# Editing an antibody Fv against a gammaproteobacterial NTP-binding protein

Target, an NTP-binding protein from Gammaproteobacteria: MTKRPERAPRTIALRGDLTAREVPGRYAESLAWRRANALPVAVDLAGVGRTDSSVLALLLEWQAWAHASGTAIEFHNPPAALKTFASLSAASPLLGWPEDTPASQG

Starting Fv, numbered sequentially along each chain: VH: QVQLVESGGGSVQPGRSLRLSCEASGFTFSDYYMHWVRQPPGKGLEWVSSISTDGGTTAYADSVKGRFTISRDNARNSLYLQMNSLRLEDTAFYYCAKEDESGDFFDYYLGYWGQGTLVTVSS VL: QSVLTQPPSASGTPGQRVTISCSGSSSNIGRSDVYWYQQLPGTAPKLLIYRDDERASGVPDRFSGSRSGTSASLAISGLRSEDEADYYCAAWDFRSGSRLVFGTGTKVTVL

In silico complex, binder last:
Amino acid sequence: MTKRPERAPRTIALRGDLTAREVPGRYAESLAWRRANALPVAVDLAGVGRTDSSVLALLLEWQAWAHASGTAIEFHNPPAALKTFASLSAASPLLGWPEDTPASQG
Amino acid sequence: QVQLVESGGGSVQPGRSLRLSCEASGFTFSDYYMHWVRQPPGKGLEWVSSISTDGGTTAYADSVKGRFTISRDNARNSLYLQMNSLRLEDTAFYYCAKEDESGDFFDYYLGYWGQGTLVTVSS
Amino acid sequence: QSVLTQPPSASGTPGQRVTISCSGSSSNIGRSDVYWYQQLPGTAPKLLIYRDDERASGVPDRFSGSRSGTSASLAISGLRSEDEADYYCAAWDFRSGSRLVFGTGTKVTVL
């Protein structure tokens, strides 16, 4: 054996807009992690710009991969919009985010 | 070949301002985060600030927050650090650094550094 | 602000192995890969090690890195006079946003 599988970094940082336009590409890139069984321990979202609810499917899929391997991924510094999408979809506990107080209409 | 050239250093009294510049060449400047790192003479490295590709996201060390402002001009391939209310402890070499990434995995490090410009704050 | 702790100095004779420790916390080394920079006298730092243990291009294999828990280590085997320099570890700290932190630095002296 002369080739070693690439190891994922311990924390990755997602940057730029992360909407339905970008999510399929990020998912495709992440398949290398799954094939190598080399998931990050954390994802930093501080650099994410515009975002929409499609991101939840990506992050939840990654968390499902981690749970299947007996680990969990921490998701750090989510944009406020993404925390709101997670709360409305009841996904906050799976992403490790505090559940928001229900917003009033006003 | 990547080159980063800092300028604008000098000697100033406490409370004054300086603006540092960094001219970049040899890469597509607008594709990369940029950083300022400082080093007091004879001492260690201290990260100062970073700026995203379009300038929309910035970060600062607690020691400079509120006094220093990082900015960039992608049309001129230039990075800037506006330093206000300078203090004795801001005396340092200031390095401009280009962020790089390793492979396909979204991890980042400072791959290229300038040679630094000296800022001296003294009475 | 967070800082990674390194011994201030380390020394060896030519051919010896020198190790440099780097101690951090769960908010940085515990979650971040560790990077090592070499600063030769009078020059800017340059990258030696990324992703805990990967050598940057052109770095000899006598430089190696490792990480365990919240600590990291750089080893220089076969010490040479040209290795006399300051060495800094670095990591991302995620306690409040994403911030780069450096170690306190280690001066390596070749006796």
């Amino acid at each position: 054996m002369t080739k070693r599988p690439e190891r994922a970094p311990r924390t990755i940082a997602l940057r730029g807009d992360l909407t339905a336009r970008e999510v399929p590409g990020r998912y495709a890139e992440s398949l290398a992690w799954r094939r190598a069984n080399a998931l990050p321990v954390a994802v930093d979202l501080a650099g994410v710009g515009r975002t929409d609810s499609s991101v939840l499917a990506l992050l939840l899929e990654w968390q499902a991969w981690a749970h299947a391997s007996g680990t969990a991924i921490e998701f750090h510094n989510p944009p406020a919009a993404l925390k709101t999408f997670a709360s409305l979809s009841a996904a906050s506990p799976l992403l490790g985010w505090p559940e928001d107080t229900p917003a009033s209409q006003g | 070949q990547v080159q980063l050239v800092e300028s604008g250093g000098g000697s100033v009294q406490p409370g004054r301002s300086l603006r540092l510049s960094c001219e970049a060449s040899g890469f597509t400047f607008s594709d990369y985060y940029m950083h300022w790192v400082r080093q007091p003479p004879g001492k260690g490295l201290e990260w100062v600030s970073s700026i995203s590709t379009d300038g929309g996201t910035t970060a600062y060390a607690d020691s400079v927050k509120g006094r220093f402002t990082i900015s960039r001009d992608n049309a001129r391939n230039s990075l800037y650090l506006q330093m206000n209310s300078l203090r004795l402890e801001d005396t340092a070499f200031y390095y401009c650094a280009k962020e790089d990434e390793s492979g396909d995995f979204f991890d980042y490090y400072l791959g290229y550094w300038g040679q630094g410009t000296l800022v001296t704050v003294s009475s | 602000q967070s800082v990674l702790t390194q011994p201030p100095s380390a020394s060896g004779t030519p051919g010896q192995r020198v190790t440099i420790s780097c101690s951090g916390s769960s908010s940085n080394i515990g979650r971040s890969d560790v990077y090592w920079y070499q600063q030769l006298p009078g020059t800017a730092p340059k990258l030696l090690i990324y992703r805990d243990d990967e050598r940057a291009s052109g770095v000899p294999d006598r430089f190696s890195g490792s990480r365990s828990g919240t600590s990291a280590s750089l080893a220089i085997s076969g010490l040479r006079s040209e290795d006399e320099a300051d060495y800094y570890c670095a990591a991302w700290d995620f306690r409040s946003g994403s911030r780069l932190v450096f170690g306190t630095g280690t001066k390596v002296t070749v006796l």

All structures, gains, losses and ties here are computed, not measured.

## VH F106V/D107G/Y108W

Q: In CDR-H3, F106 packs against target I12, L14, R26, E29 and W33, D107 against P9, and Y108 against A13 and R15. Would VH F106V/D107G/Y108W upgrade predicted binding over the template, the best design so far?

A: No, it is a wash. The pose shifts: V106 makes a backbone hydrogen bond with target A13, G107 only grazes the target, and W108 meets P9. VH F105 takes over target I12 and L14, probably compensating.

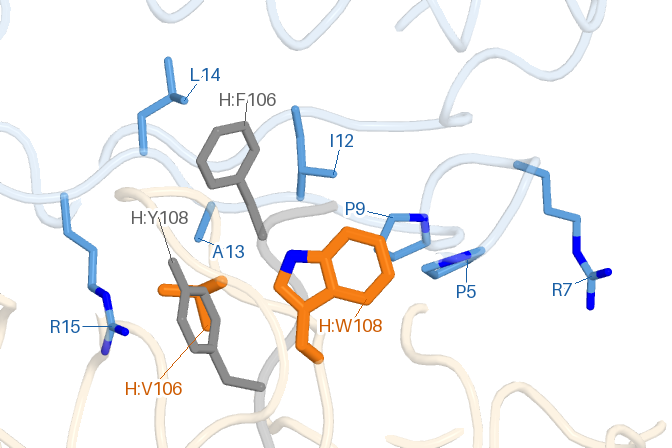
VH F106V/Y108W near target P9, A13 and R15, with old side chains gray, new ones orange and target residues blue. Each close-up shows one of several predicted models, with close polar atoms joined by dashes; the description keeps to bonds found in a majority of the models.

## VH F106L/Y108P

Q: F106 lies between target strand and helix, and Y108 against target A13 and R15. Does VH F106L/Y108P compromise predicted binding?

A: Yes, and no reliable pose emerges. Both rings are lost and proline may distort the loop, but neither edit is isolated.

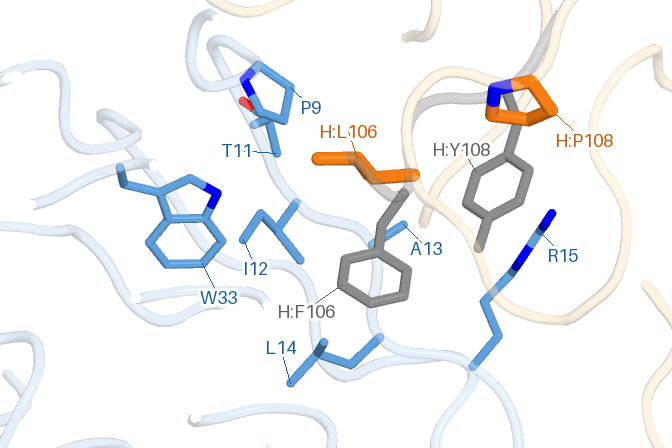
VH F106L/Y108P near target I12, A13 and R15.

## VH F105I/D107T and VL S98K

Q: F105 touches target W33, D107 touches P9, and S98 in CDR-L3 hydrogen-bonds to D44. Is VH F105I/D107T with VL S98K bad news for predicted binding?

A: Yes, very bad news. Although lysine could in principle pair with target D44, the mutant has no dependable pose, leaving the cause unclear.

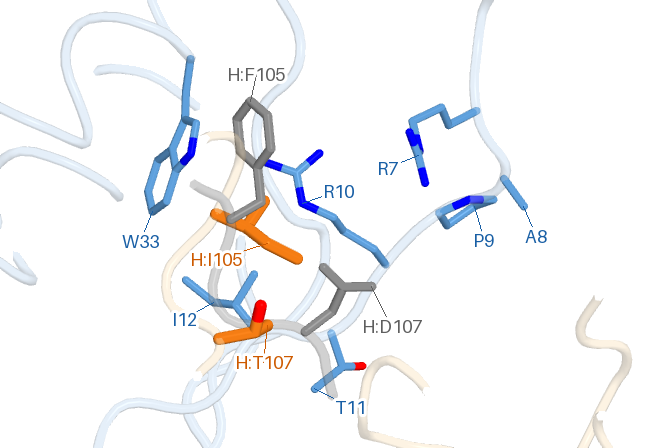
VH F105I/D107T near target P9 and W33.

## VH E99L/Y108Q and VL F94Q

Q: E99 in CDR-H3 forms a salt bridge with target R15, which Y108 also touches, while F94 in CDR-L3 rests on T11. Would VH E99L/Y108Q with VL F94Q be a predicted upgrade?

A: No, a large downgrade, with no trustworthy pose. Removing a charge partner and aromatic packing together plausibly costs too much.

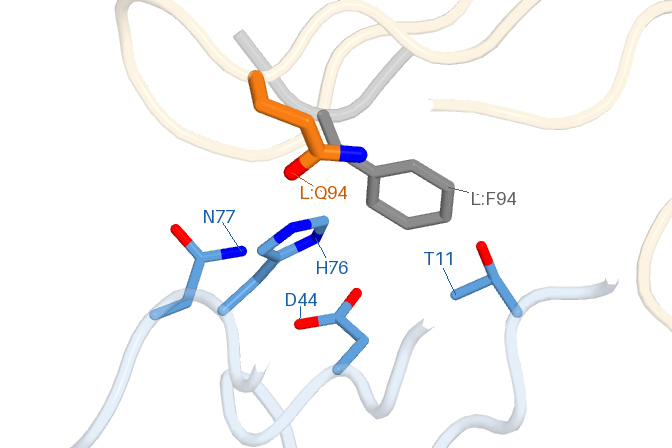
VL F94Q near target T11, D44 and H76.

## VL F94A

Q: F94 covers T11 on a target strand. Does VL F94A alone compromise predicted binding?

A: Yes, and the pose becomes uncertain. A methyl group probably cannot cover the surface as the ring does.

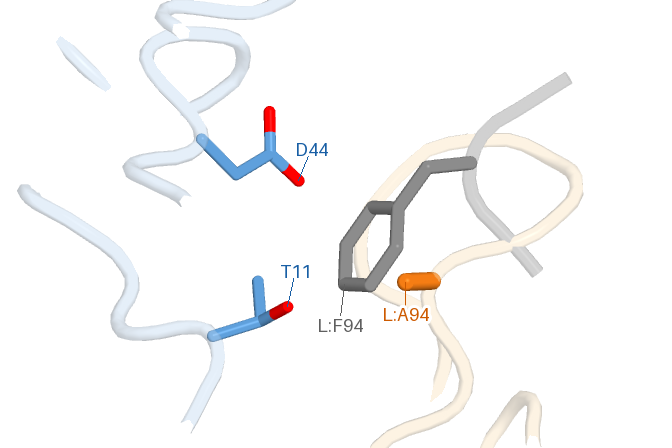
VL F94A near target T11 and D44.

## VH D107T and VL R31L

Q: D107 touches target P9. R31 in CDR-L1 hydrogen-bonds to target T11 and forms a salt bridge with E74. Is VH D107T with VL R31L bad news for predicted binding?

A: No, it is good news, and this mutant becomes the template. T107 keeps the P9 contact, L31 retains a backbone bond to T11 without the salt bridge, and VL G97 gains a backbone bond to target N77. Uncharged threonine may suit proline better, but neither edit can be credited separately.

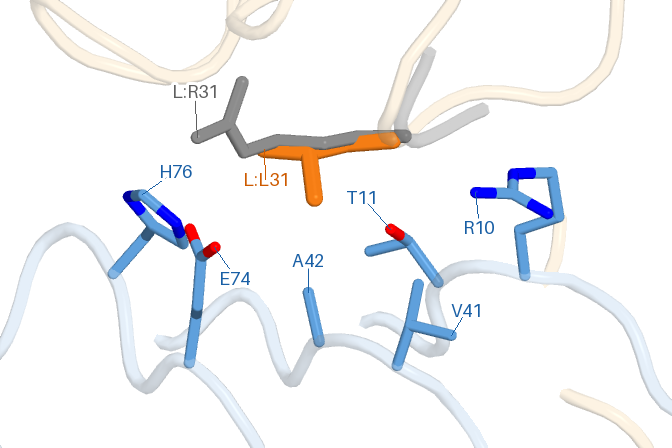
VL R31L near target T11, E74 and H76.

## VH F105K and VL E54P

Q: F105 now only brushes target I12 and W33. E54 in CDR-L2 touches target P5 and pairs with R7. Would VH F105K with VL E54P be a predicted upgrade?

A: No, more of a wash, so the template stays. Neither new residue holds a lasting contact, and VL D53 also loses its salt bridge to target R7. These contacts seem dispensable.

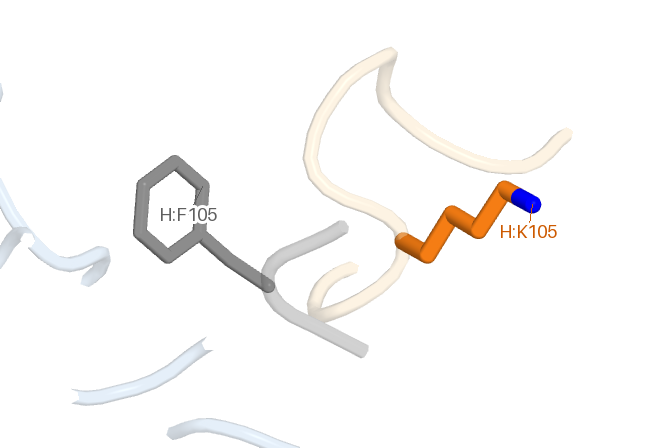
VH F105K, with the old binder overlaid on the new pose and no target residue near enough to draw.

## VH D104T

Q: D104 in CDR-H3 grazes target R4. Does VH D104T compromise predicted binding?

A: No, it matches the template, which stays. T104 packs against target R26 and E29 and hydrogen-bonds to E29. Losses elsewhere, including VL D52's salt bridge to target R7, may offset this.

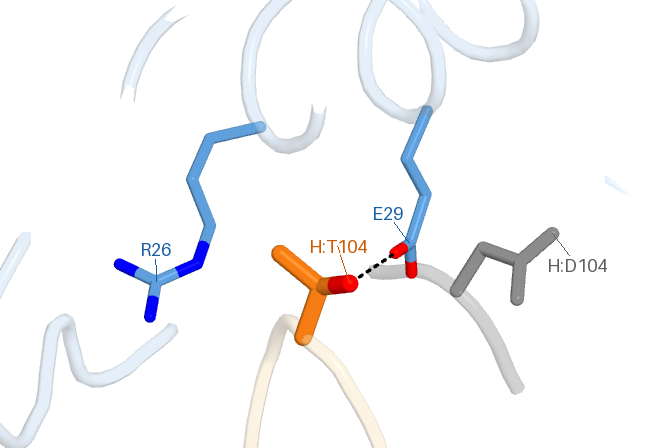
VH D104T near target R26 and E29, with the old binder overlaid on the new pose.

## VL F94Y

Q: F94 now lies against target T11 and D44. Is VL F94Y bad news for predicted binding?

A: No, it is good news, and Y94 joins the template. It keeps both contacts, reaches target H76 and makes a backbone hydrogen bond with N77. A ring with a polar tip probably suits these polar strand residues.

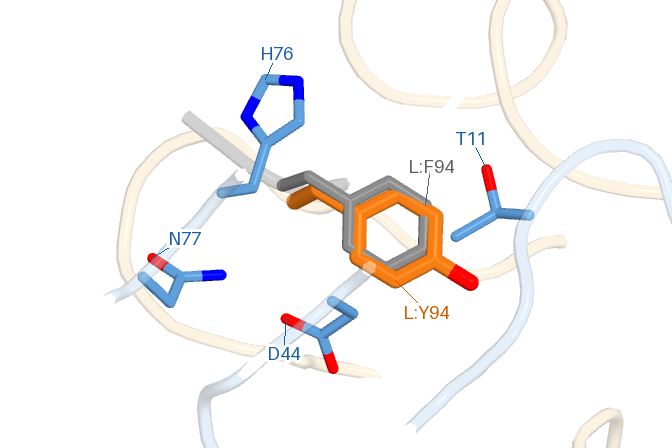
VL F94Y near target T11, D44, H76 and N77.

## VH F105G and VL L31R/S32N

Q: F105 skims target P9. In CDR-L1, L31 bonds to target T11 and touches H76, while S32 grazes R10. Would VH F105G with VL L31R/S32N be a predicted upgrade?

A: No, a downgrade. G105's backbone bonds to target R26, R31 regains E74, and N32 bonds to T11. However, the pose shifts, breaking bonds from VL G30 to target R10 and VL R51 to R7. The contacts alone do not explain the net loss.

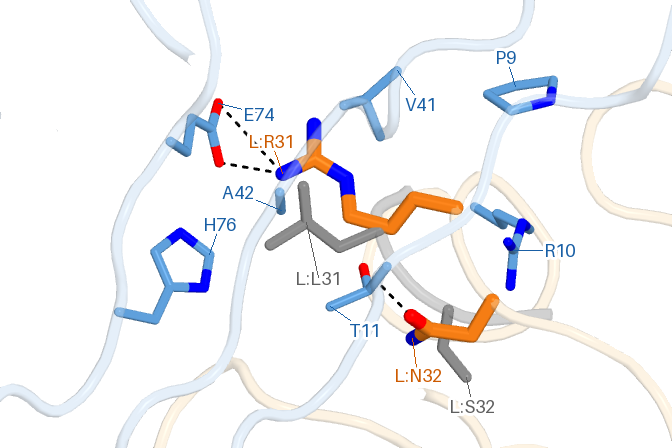
VL L31R/S32N near target R10, T11 and E74.

## VH T57R

Q: T57 in CDR-H2 hardly reaches target A46. Does VH T57R compromise predicted binding?

A: No, it ties with the template, which stays. R57 touches target G47 and hydrogen-bonds to its backbone, perhaps too peripheral a contact to matter alone.

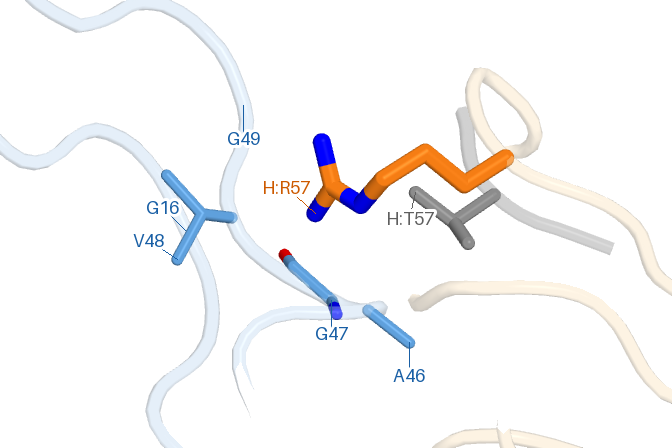
VH T57R near target A46, G47 and V48.

## VL Y94E

Q: Y94 packs against target T11, D44 and H76 and bonds to N77. Is VL Y94E bad news for predicted binding?

A: Yes, very bad news. E94 keeps only H76, and VL G97 loses its bond to target N77. Losing the ring and placing negative charge near target D44 probably both hurt.

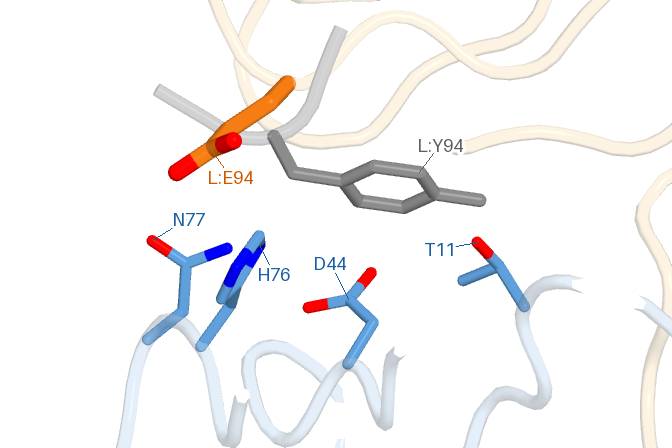
VL Y94E near target T11, D44 and H76.

## VH T57R and VL S32N/Y94E

Q: T57 and S32 skim target A46 and R10 respectively, while Y94 covers T11, D44 and H76. Would VH T57R with VL S32N/Y94E be a predicted upgrade?

A: No, a large downgrade, without a credible pose. Y94E is the likeliest cause, given its effect alone.

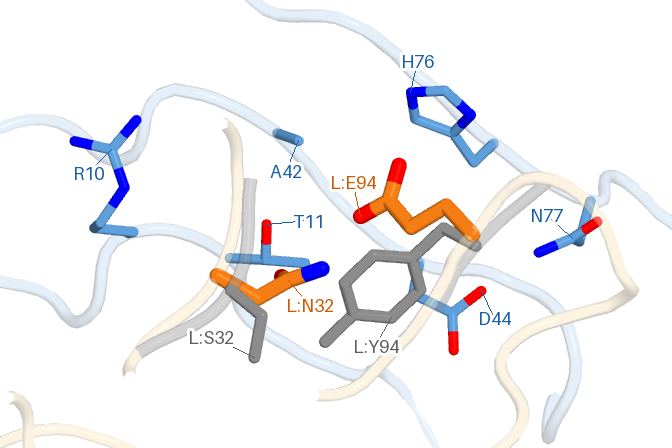
VL S32N/Y94E near target R10, T11 and D44, overlaid on the earlier design's pose.

## VH Y33F/Y108T and VL R51S

Q: Y33 in CDR-H1 touches target R15, and Y108 touches A13 and R15. R51 in CDR-L2 hydrogen-bonds to target R7 despite their like charges. Does VH Y33F/Y108T with VL R51S compromise predicted binding?

A: Yes, severely. F33 keeps R15 and S51 keeps a backbone bond to R7, but T108 has no lasting contact. The pose shifts, and VH F105 replaces F106 in bonding to target A13. Losing the ring at 108 is a plausible but unisolated cause.

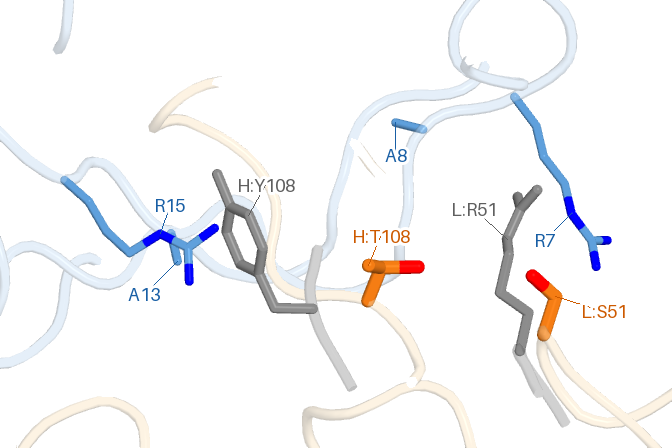
VH Y108T and VL R51S near target R7, A13 and R15.

## VH T57R/F105G and VL L31R

Q: T57 grazes target A46 and F105 grazes P9, while L31 bonds to T11 and touches H76. Is VH T57R/F105G with VL L31R bad news for predicted binding?

A: No, it is good news, and all three edits enter the template. R57 bonds to the backbone of target A46 and V48, G105's backbone bonds to R26, and R31 pairs with E74. The pose shifts, bringing VH D104 to target R10 and VH F106 onto L14 and S30.

F105G and L31R accompany a predicted loss when joined by S32N, and T57R alone is neutral, so the gain appears to depend on the combination. Arginine may anchor the shifted pose, or N32 may hinder it.

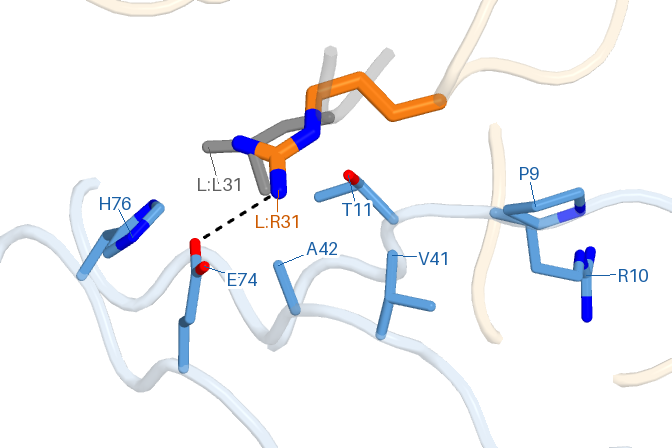
VL L31R near target T11, E74 and H76.

## VL Y94E

Q: In this template, Y94 packs only against target T11. Would VL Y94E now be a predicted upgrade?

A: No, a downgrade, though milder than before. E94 touches target T11 and hydrogen-bonds to T11 and H76, but VL R51 and R67 lose bonds to target R7 and A8. The new bonds apparently cannot replace the ring.

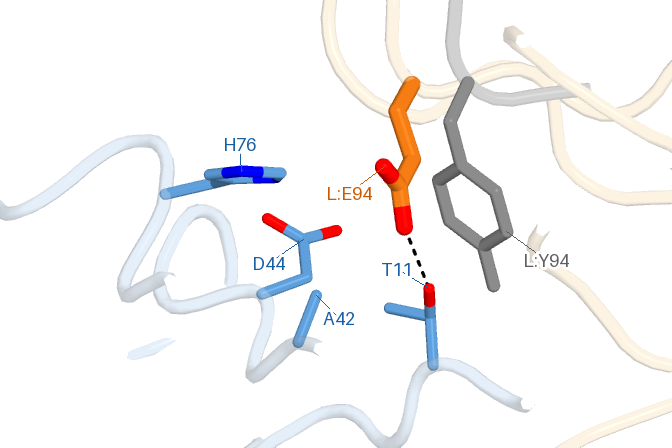
VL Y94E near target T11, D44 and H76.

## What this target wants

The best design carries VH T57R/F105G/D107T and VL F94Y, with VL R31 restored. It has a confidently modelled interface and far better predicted binding than the start.

Final Fv: VH: QVQLVESGGGSVQPGRSLRLSCEASGFTFSDYYMHWVRQPPGKGLEWVSSISTDGGRTAYADSVKGRFTISRDNARNSLYLQMNSLRLEDTAFYYCAKEDESGDGFTYYLGYWGQGTLVTVSS VL: QSVLTQPPSASGTPGQRVTISCSGSSSNIGRSDVYWYQQLPGTAPKLLIYRDDERASGVPDRFSGSRSGTSASLAISGLRSEDEADYYCAAWDYRSGSRLVFGTGTKVTVL

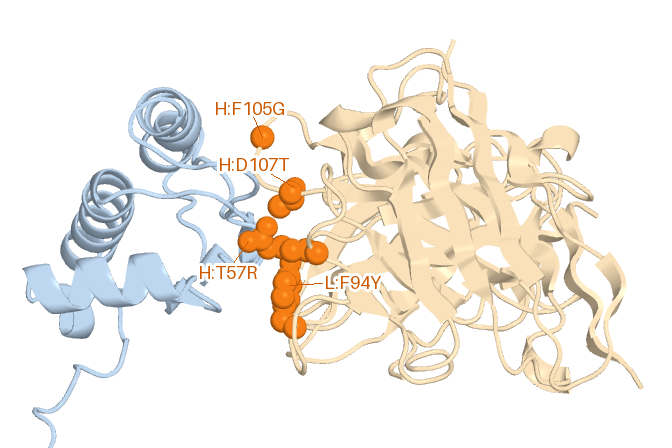
The final complex, with the target pale blue, the binder pale orange and side chains that differ from the start as orange spheres.

The predictions favor aromatic cover along the target strand from T11 to A13 and beside it. VH F106 sits among target I12, L14, W33 and W62, although valine is tolerated in a rearranged mutant. VH Y33 and Y108 flank target R15. The clearest preference is at VL 94, where tyrosine beats phenylalanine and both alanine and glutamate lose ground.

Around this core, the favored design matches charges: VH E99 with target R15, VH E101 with R26, VH D104 and VL D33 with R10, and VL R31 with E74, though leucine also serves at VL 31. In combination, it uses arginine at VH 57 to reach target backbone, glycine at VH 105, and small, polar threonine at VH 107.

The predictions disfavor shrinking VL 94 or making it acidic. They also caution against a non-aromatic VH 108 and against VL S32N, though these appear only alongside other edits. Extra hydrogen bonds alone do not reliably improve predicted binding.